# Reading the interface of a minibinder and a BON domain protein

The starting design is a 67-residue minibinder that lays its third strand and the adjoining loops against a BON domain-containing protein from Acidobacteriota.

Target sequence: MKRGILGTFLMAAALVATAGASSKDIPTAPRTDADLAKAVRHEILMYPHYTLWDDVSFQVQNGSVELLGDVSQPYKKSDLQKIVQHVPGVTAVTNELKVLPLSPFDDQLRVRVARAIYSDPTLSRYSMGAIPQIHIIVDNGHVTLTGAVNTAMEKQIAGMRASGAGRAFGPIVNNLTVDNPPHKKS

Starting binder sequence: MSSERTRLIVVFDAHGEVLDAVLAEIDDLPKVVAELEDEYRETYGENFLILVHLPDAPDYPNVRVYR

In silico complex, binder last:
């Protein structure tokens, strides 16, 4: 079980050949899809407006990139397409990013949930990097947590803190992955 | 400034835009956070977020040093 399980076709392609430069950065030896995925992932993570309110994934196949997931603002969808199109070796981009509703209620809910999660002493360290590791996706009052934490206990605490913030239109969907899962008993 | 005991406290609006960035010593964090909470609650109500980053987080414009 790996981070980003089914969307990690890119993670499972650890058979990356060193493909040199493409247009000018990589020689005519084509980048493998795995090399391309690493480059695309890097550019997405370096996007200055990629925040804890966004959850972007992608799939790479034969130089074509499909963008998937949710962004909190319309301009992020167009920006990410441009960023990915300019990655050397990308031949096509299909942009399936969903723009989350522009809603004052959802904006308030995002902040409430973030305050609840990141004020917890066990979880506060996850905010310390450039992009907080726990992402909070709000869609018409429905809250989903994405990203990665180290332990199953931290995943549970994040879900409980998010639920305790209140005002969500249903149970919190906790899609956090756990980097160091406990040993399974069965 | 690059002390292991400094942190960057950042205030965001509900859209993720940076409203303030304060560099402070760890020992001052509770005081700085409380002052920022009071300051931004007046204008923004509950619609702002304070996060604490390592001091070498992404460049923010107008970082101020807490006395």
């Amino acid at each position: 079980m790996k981070r980003g399980i089914l969307g990690t076709f890119l993670m499972a392609a650890a058979l990356v050949a060193t493909a040199g430069a493409s247009s000018k950065d990589i020689p005519t030896a084509p980048r493998t899809d795995a090399d391309l995925a690493k480059a695309v992932r890097h550019e997405i993570l370096m996007y200055p407006h990629y925040t804890l309110w966004d959850d972007v994934s992608f799939q790479v196949q034969n130089g074509s990139v499909e963008l998937l997931g949710d962004v909190s603002q319309p301009y992020k969808k167009s920006d990410l397409q441009k960023i990915v199109q300019h990655v050397p070796g990308v031949t096509a981009v299909t942009n399936e990013l969903k723009v989350l509703p522009l809603s004052p209620f959802d904006d308030q809910l995002r902040v409430r949930v973030a305050r609840a999660i990141y004020s917890d002493p066990t979880l506060s360290r996850y905010s310390m990097g450039a992009i907080p590791q726990i992402h909070i996706i709000v869609d018409n009052g429905h809250v989903t947590l994405t990203g990665a934490v180290n332990t199953a206990m931290e995943k549970q605490i994040a879900g409980m803190r998010a639920s305790g913030a209140g005002r969500a239109f249903g149970p919190i969907v906790n899609n956090l992955t756990v980097d160091n899962p406990p040993h399974k008993k069965s | 400034m690059s002390s292991e005991r400094t942190r960057l406290i950042v205030v965001f609006d509900a859209h993720g835009e940076v409203l303030d960035a304060v560099l402070a010593e760890i020992d001052d964090l509770p005081k700085v956070v409380a002052e920022l909470e009071d300051e931004y609650r007046e204008t923004y109500g509950e619609n702002f977020l304070i996060l604490v980053h390592l001091p070498d987080a992404p460049d923010y414009p107008n970082v101020r040093v807490y006395r």

Along that strand, the binder's F48, L49 and L51 cover a target surface formed by W53, A114, R115, Y118 and S127. The binder's V52, H53 and L54 then hydrogen-bond to the target's S127 to G129 stretch, while its E37 and E46 form salt bridges with target R115 and R112, respectively. All structures and binding effects described here are computed predictions, not laboratory measurements.

Each mutant is made from the best design so far, called the incumbent, and compared with it.

## The face against the target's arginine-bearing helix

What does F48->Q do to the interaction with the target? It is predicted to loosen it greatly. The binder's F48 rests against target R115 and hydrogen-bonds to it through the backbone. With glutamine there, the binder cannot be placed reliably. A flat ring can lie along an arginine side chain, and a flexible, polar amide is probably a poor substitute.

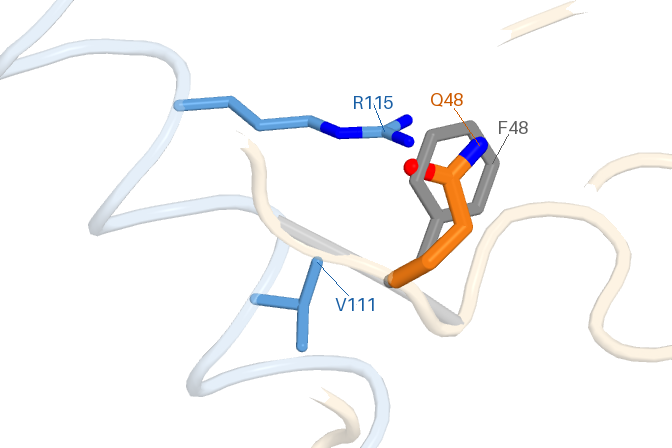
F48->Q beside target V111 and R115, with the old side chain in gray, the new one in orange and target residues in blue. Dashes in these pictures mark polar contacts in a single prediction; the discussion ignores those that don't recur across predictions.

Is the E46->D mutant a stronger or weaker binder than the incumbent? Neither: its predicted binding is about on par, so glutamate stays. The shorter aspartate gives up this loop's salt bridge to target R112 and only grazes V111 and R115, which suggests that the bridge is dispensable.

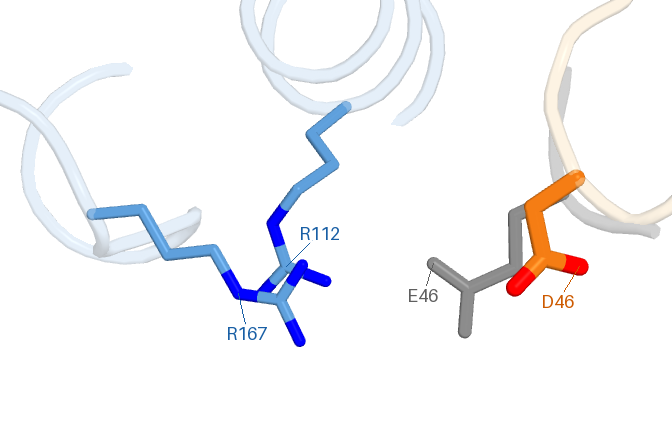
E46->D with target R112 and R167.

Does A14->N strengthen the binder's hold on the target? No, modelled binding gets weaker. Alanine sits in a binder loop against target D107, whereas the asparagine mutant has no dependable placement. A larger, polar group may fit badly here, though there are no new contacts to confirm it.

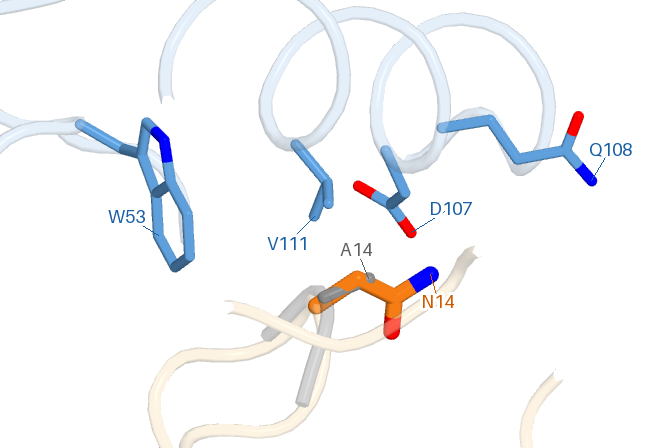
A14->N near target W53, D107, Q108 and V111.

## The binder's third strand and first helix

Is the H53->K mutant worse at binding than the incumbent? No, it is predicted to be better, and it becomes the new incumbent. Lysine keeps histidine's hydrogen bonds to the backbone of target S127 and G129 and also lies against M128, although binder N47 eases away from target Q108. A long chain with a charged tip plausibly suits this spot, reaching backbone carbonyls while its stem meets the methionine.

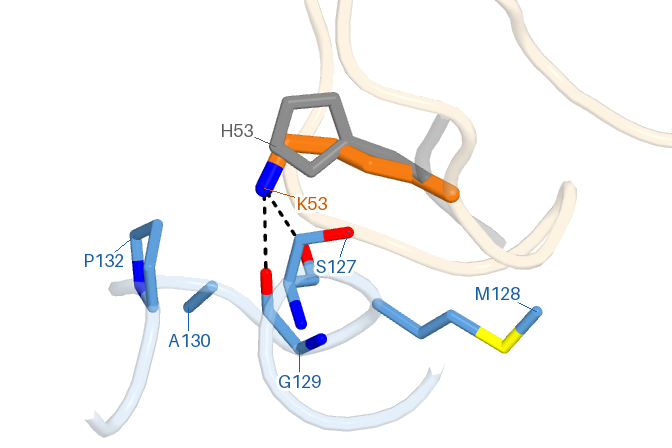
H53->K with target S127, M128, G129, A130 and P132.

What does L51->V do to the interaction? In the model, it loosens it sharply. Leucine reaches from the third strand to both Y118 and S127 of the target, but the shorter valine reaches only S127. Binder R41 also ends up near target R115, bringing positive charges together. The lost contact with the tyrosine is a likely cause, and repulsion may add to it.

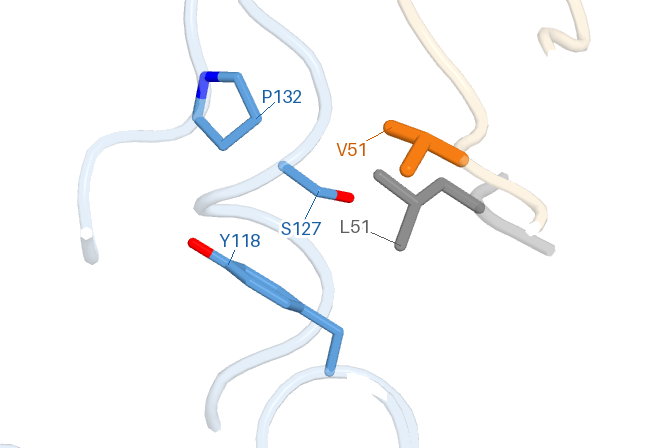
L51->V with target Y118, S127 and P132.

Does the D27->E mutant bind more strongly or more weakly? Its computed binding is about level with the incumbent's, and the mutation is not kept. Neither side chain makes a lasting target contact from this position in the binder's first helix, and the charge is unchanged.

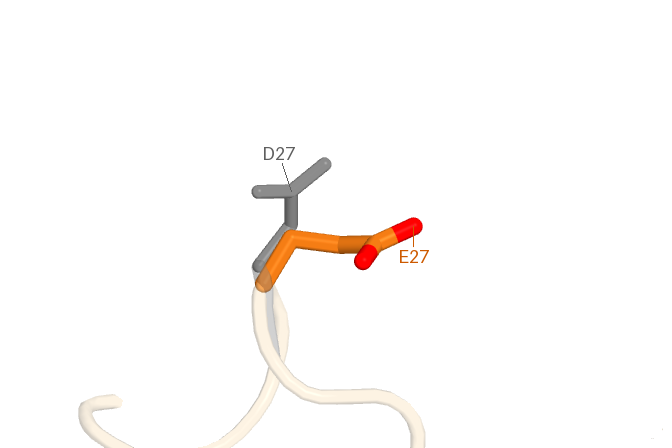
D27->E, with no target residue close enough to be drawn.

Does F48->E strengthen the binder's hold? No, predicted binding gets far weaker. In place of phenylalanine's packing and backbone hydrogen bond with target R115, the model finds no trustworthy bound arrangement. Glutamate might seem a natural partner for arginine, but opposite charge apparently cannot replace the ring's surface.

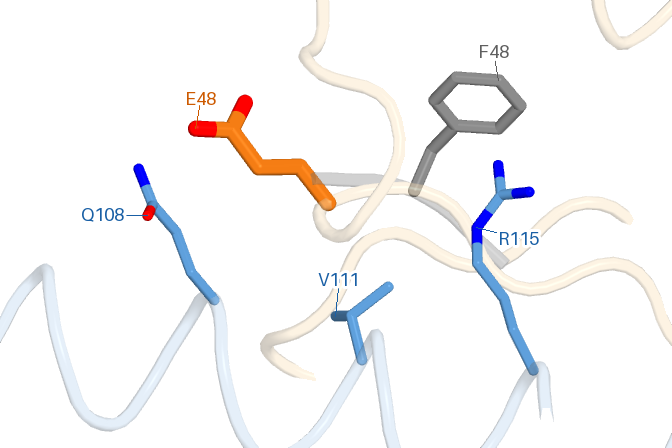
F48->E laid onto the earlier design's pose, with target Q108, V111 and R115.

Is the F48->W mutant worse at binding the target? No, it is predicted to be equivalent, and phenylalanine stays. Tryptophan preserves both the packing and the backbone hydrogen bond with target R115, supporting the idea that an aromatic ring matters. Elsewhere, binder A14 loses contact with target D107 and binder E37 loses its salt bridge to target R115, with no evident net cost.

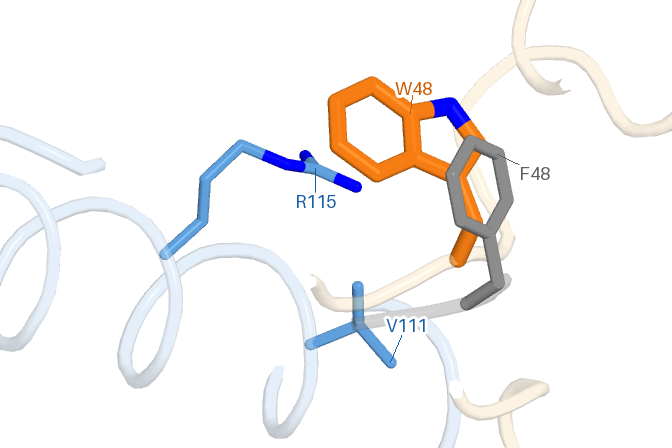
F48->W with target V111 and R115.

## The loops around the strand

What does N47->W do to the interaction? It loosens it, according to the prediction. The asparagine, just before the binder's third strand, only brushes target D107, Q108 and V111. Tryptophan settles against target P104 and Q108, but binder H15 loses a hydrogen bond to target Q73. The bulky ring may gain its local contact at the expense of the wider fit.

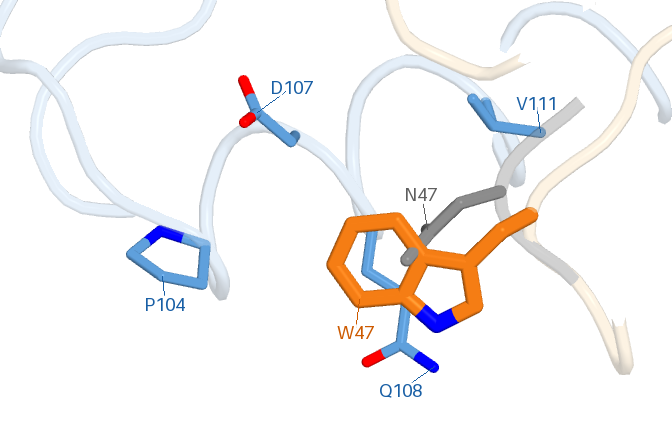
N47->W with target P104, D107, Q108 and V111.

Is the L54->P mutant a stronger or weaker binder than the incumbent? It is expected to be weaker. Proline still touches target M128, as leucine does, but other binder residues lose contacts: V52 its backbone hydrogen bond to target S127, K53 its packing with M128, and P58 its packing with A130. Proline restricts the backbone and has no amide hydrogen, so it probably distorts the chain where it leaves the strand.

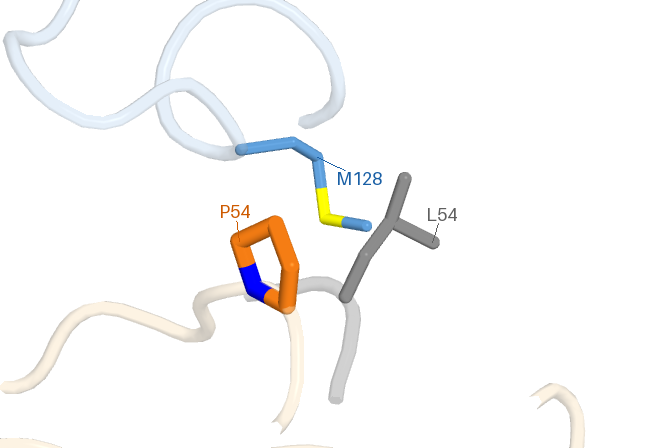
L54->P beside target M128.

Does E17->I strengthen the hold on the target? No, modelled binding stays roughly where it is, and the incumbent stands. Glutamate in this binder loop hydrogen-bonds to target Y75, while isoleucine finds no regular partner. The bond from binder H15 to target Q73 goes too, so its loss alone is unlikely to explain the N47->W result.

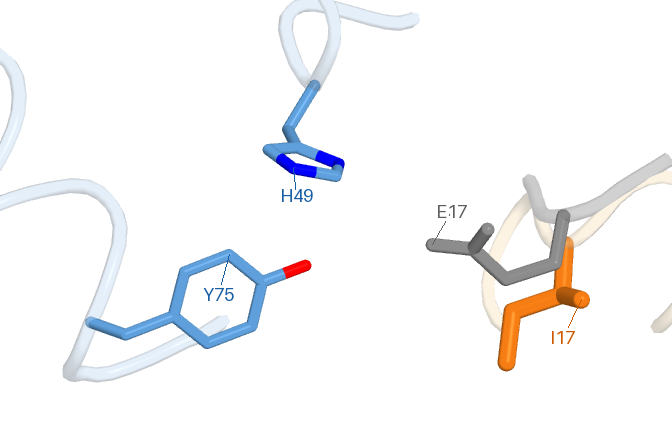
E17->I with target H49 and Y75.

Is the P58->R mutant worse at binding than the incumbent? No, it is predicted to be better, and R58 is carried forward with K53. Proline rests against target A130, whereas arginine reaches out to hydrogen-bond with the backbone of target P48. Binder A57 also comes to lie against target G129. The gain could come from the longer side chain, from a loop freed of proline's constraint, or from both.

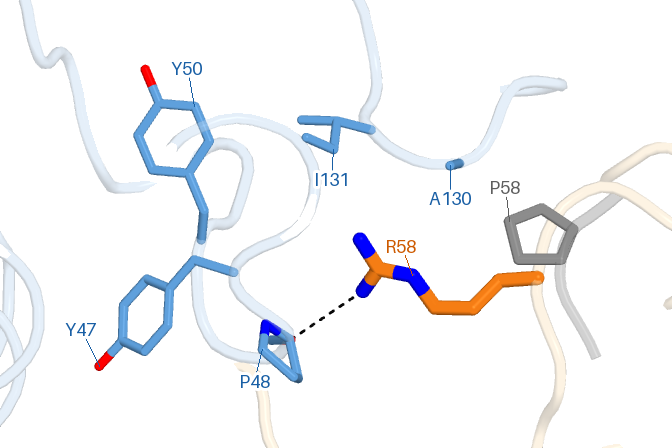
P58->R with target Y47, P48, Y50, A130 and I131.

What does A57->F do to the interaction? The computed interaction loosens. Both alanine and phenylalanine meet G129 in the target's loop, so the contacts do not explain the difference. There may simply be too little room for a ring so close to the target's backbone.

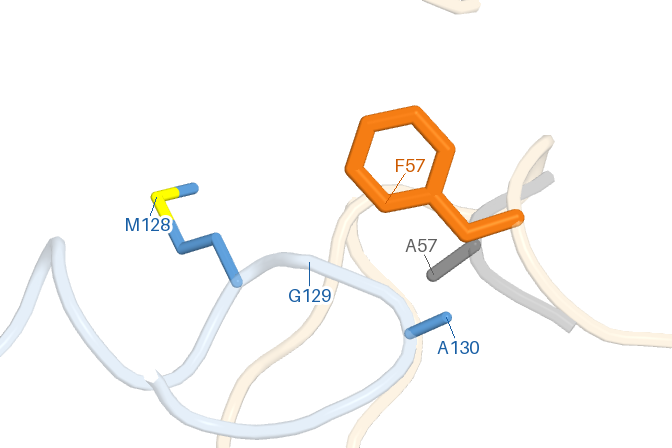
A57->F with target M128, G129 and A130.

## The strand's two ends and the loop beyond

Is the F48->M mutant stronger or weaker than the incumbent? It is predicted to bind more weakly. Methionine retains the backbone hydrogen bond to target R115 but loses phenylalanine's packing against it. The setback is smaller than with glutamine or glutamate, suggesting that a flexible nonpolar chain does only part of the ring's job.

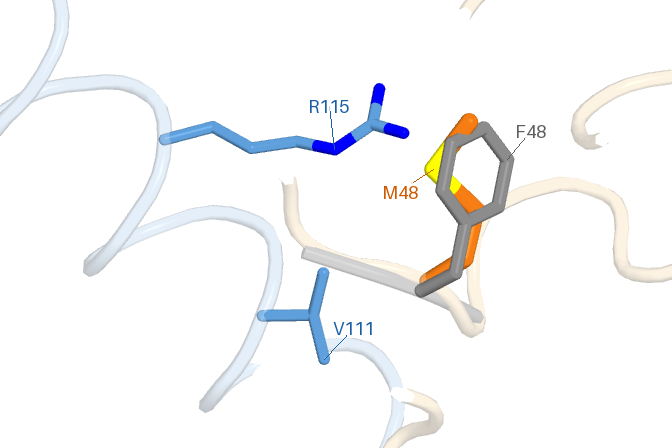
F48->M with target V111 and R115.

Does K53->Q strengthen the binder's hold? No, predicted binding hardly moves, and lysine stays. In this incumbent, lysine hydrogen-bonds to the backbone of target S127, G129 and A130 and leans on M128. Glutamine keeps only the G129 bond and the M128 contact. Since histidine lacks that methionine contact, a slender side chain with a polar tip may matter more here than positive charge.

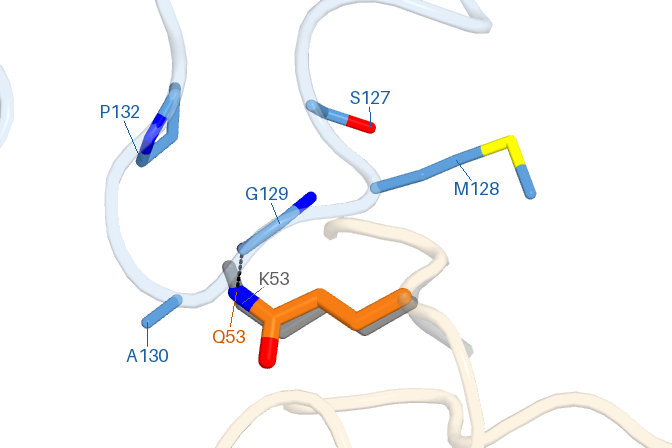
K53->Q with target S127, M128, G129, A130 and P132.

Is the D59->P mutant worse at binding the target? No, the prediction is better, and it takes over as incumbent. Neither residue has a persistent target contact from this binder loop, so the contacts offer no explanation. Proline may steady the loop carrying A57 and R58, or removing the negative charge may help.

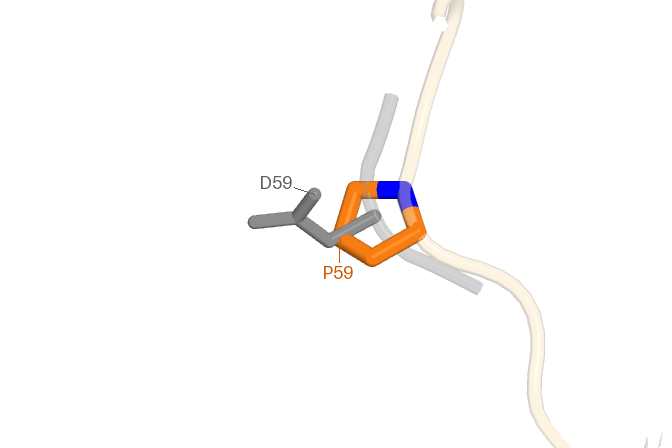
D59->P, with no target residue near enough to be shown.

## The interface as a whole

The best design overall carries H53->K, P58->R and D59->P. It is predicted to bind far better than the starting design, and its interface is modelled with confidence. In this complex, binder R58 lies against target A130 and no longer shows the bond to target P48, so that bond is probably not essential.

Final binder sequence: MSSERTRLIVVFDAHGEVLDAVLAEIDDLPKVVAELEDEYRETYGENFLILVKLPDARPYPNVRVYR

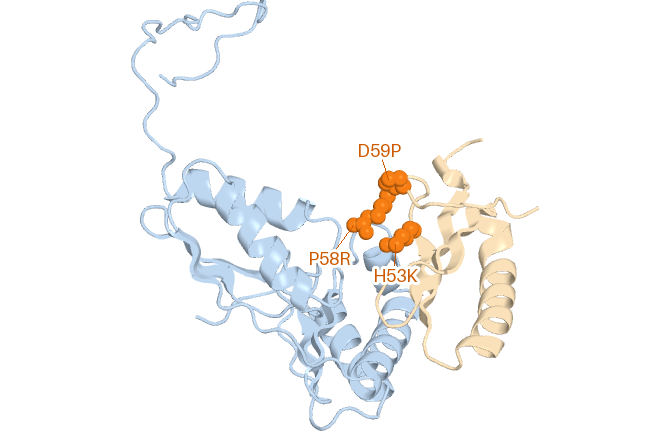
The whole final complex, with the target in pale blue, the binder in pale orange and the side chains that differ from the start as orange spheres.

The predictions favor a binder whose strand carries the interface, with an aromatic ring at position 48 against target R115 and a nonpolar side chain at 51 long enough to reach target Y118. Binder L49 covers target W53, A114 and R115, though no mutant tests it. At position 53, they favor lysine or glutamine, which touch target M128 while bonding to the nearby target backbone. The binder's own backbone at 52 and 54 appears best left free to bond with target S127 and M128.

In the binder's loops, the predictions favor small residues at 14 and 57, arginine over proline at 58, and proline at 59, while the polar contacts of E17 and E46 look optional. They weigh against non-aromatic side chains at 48, especially polar ones, as well as a shortened side chain at 51, proline at 54, and bulky rings at 47 or 57.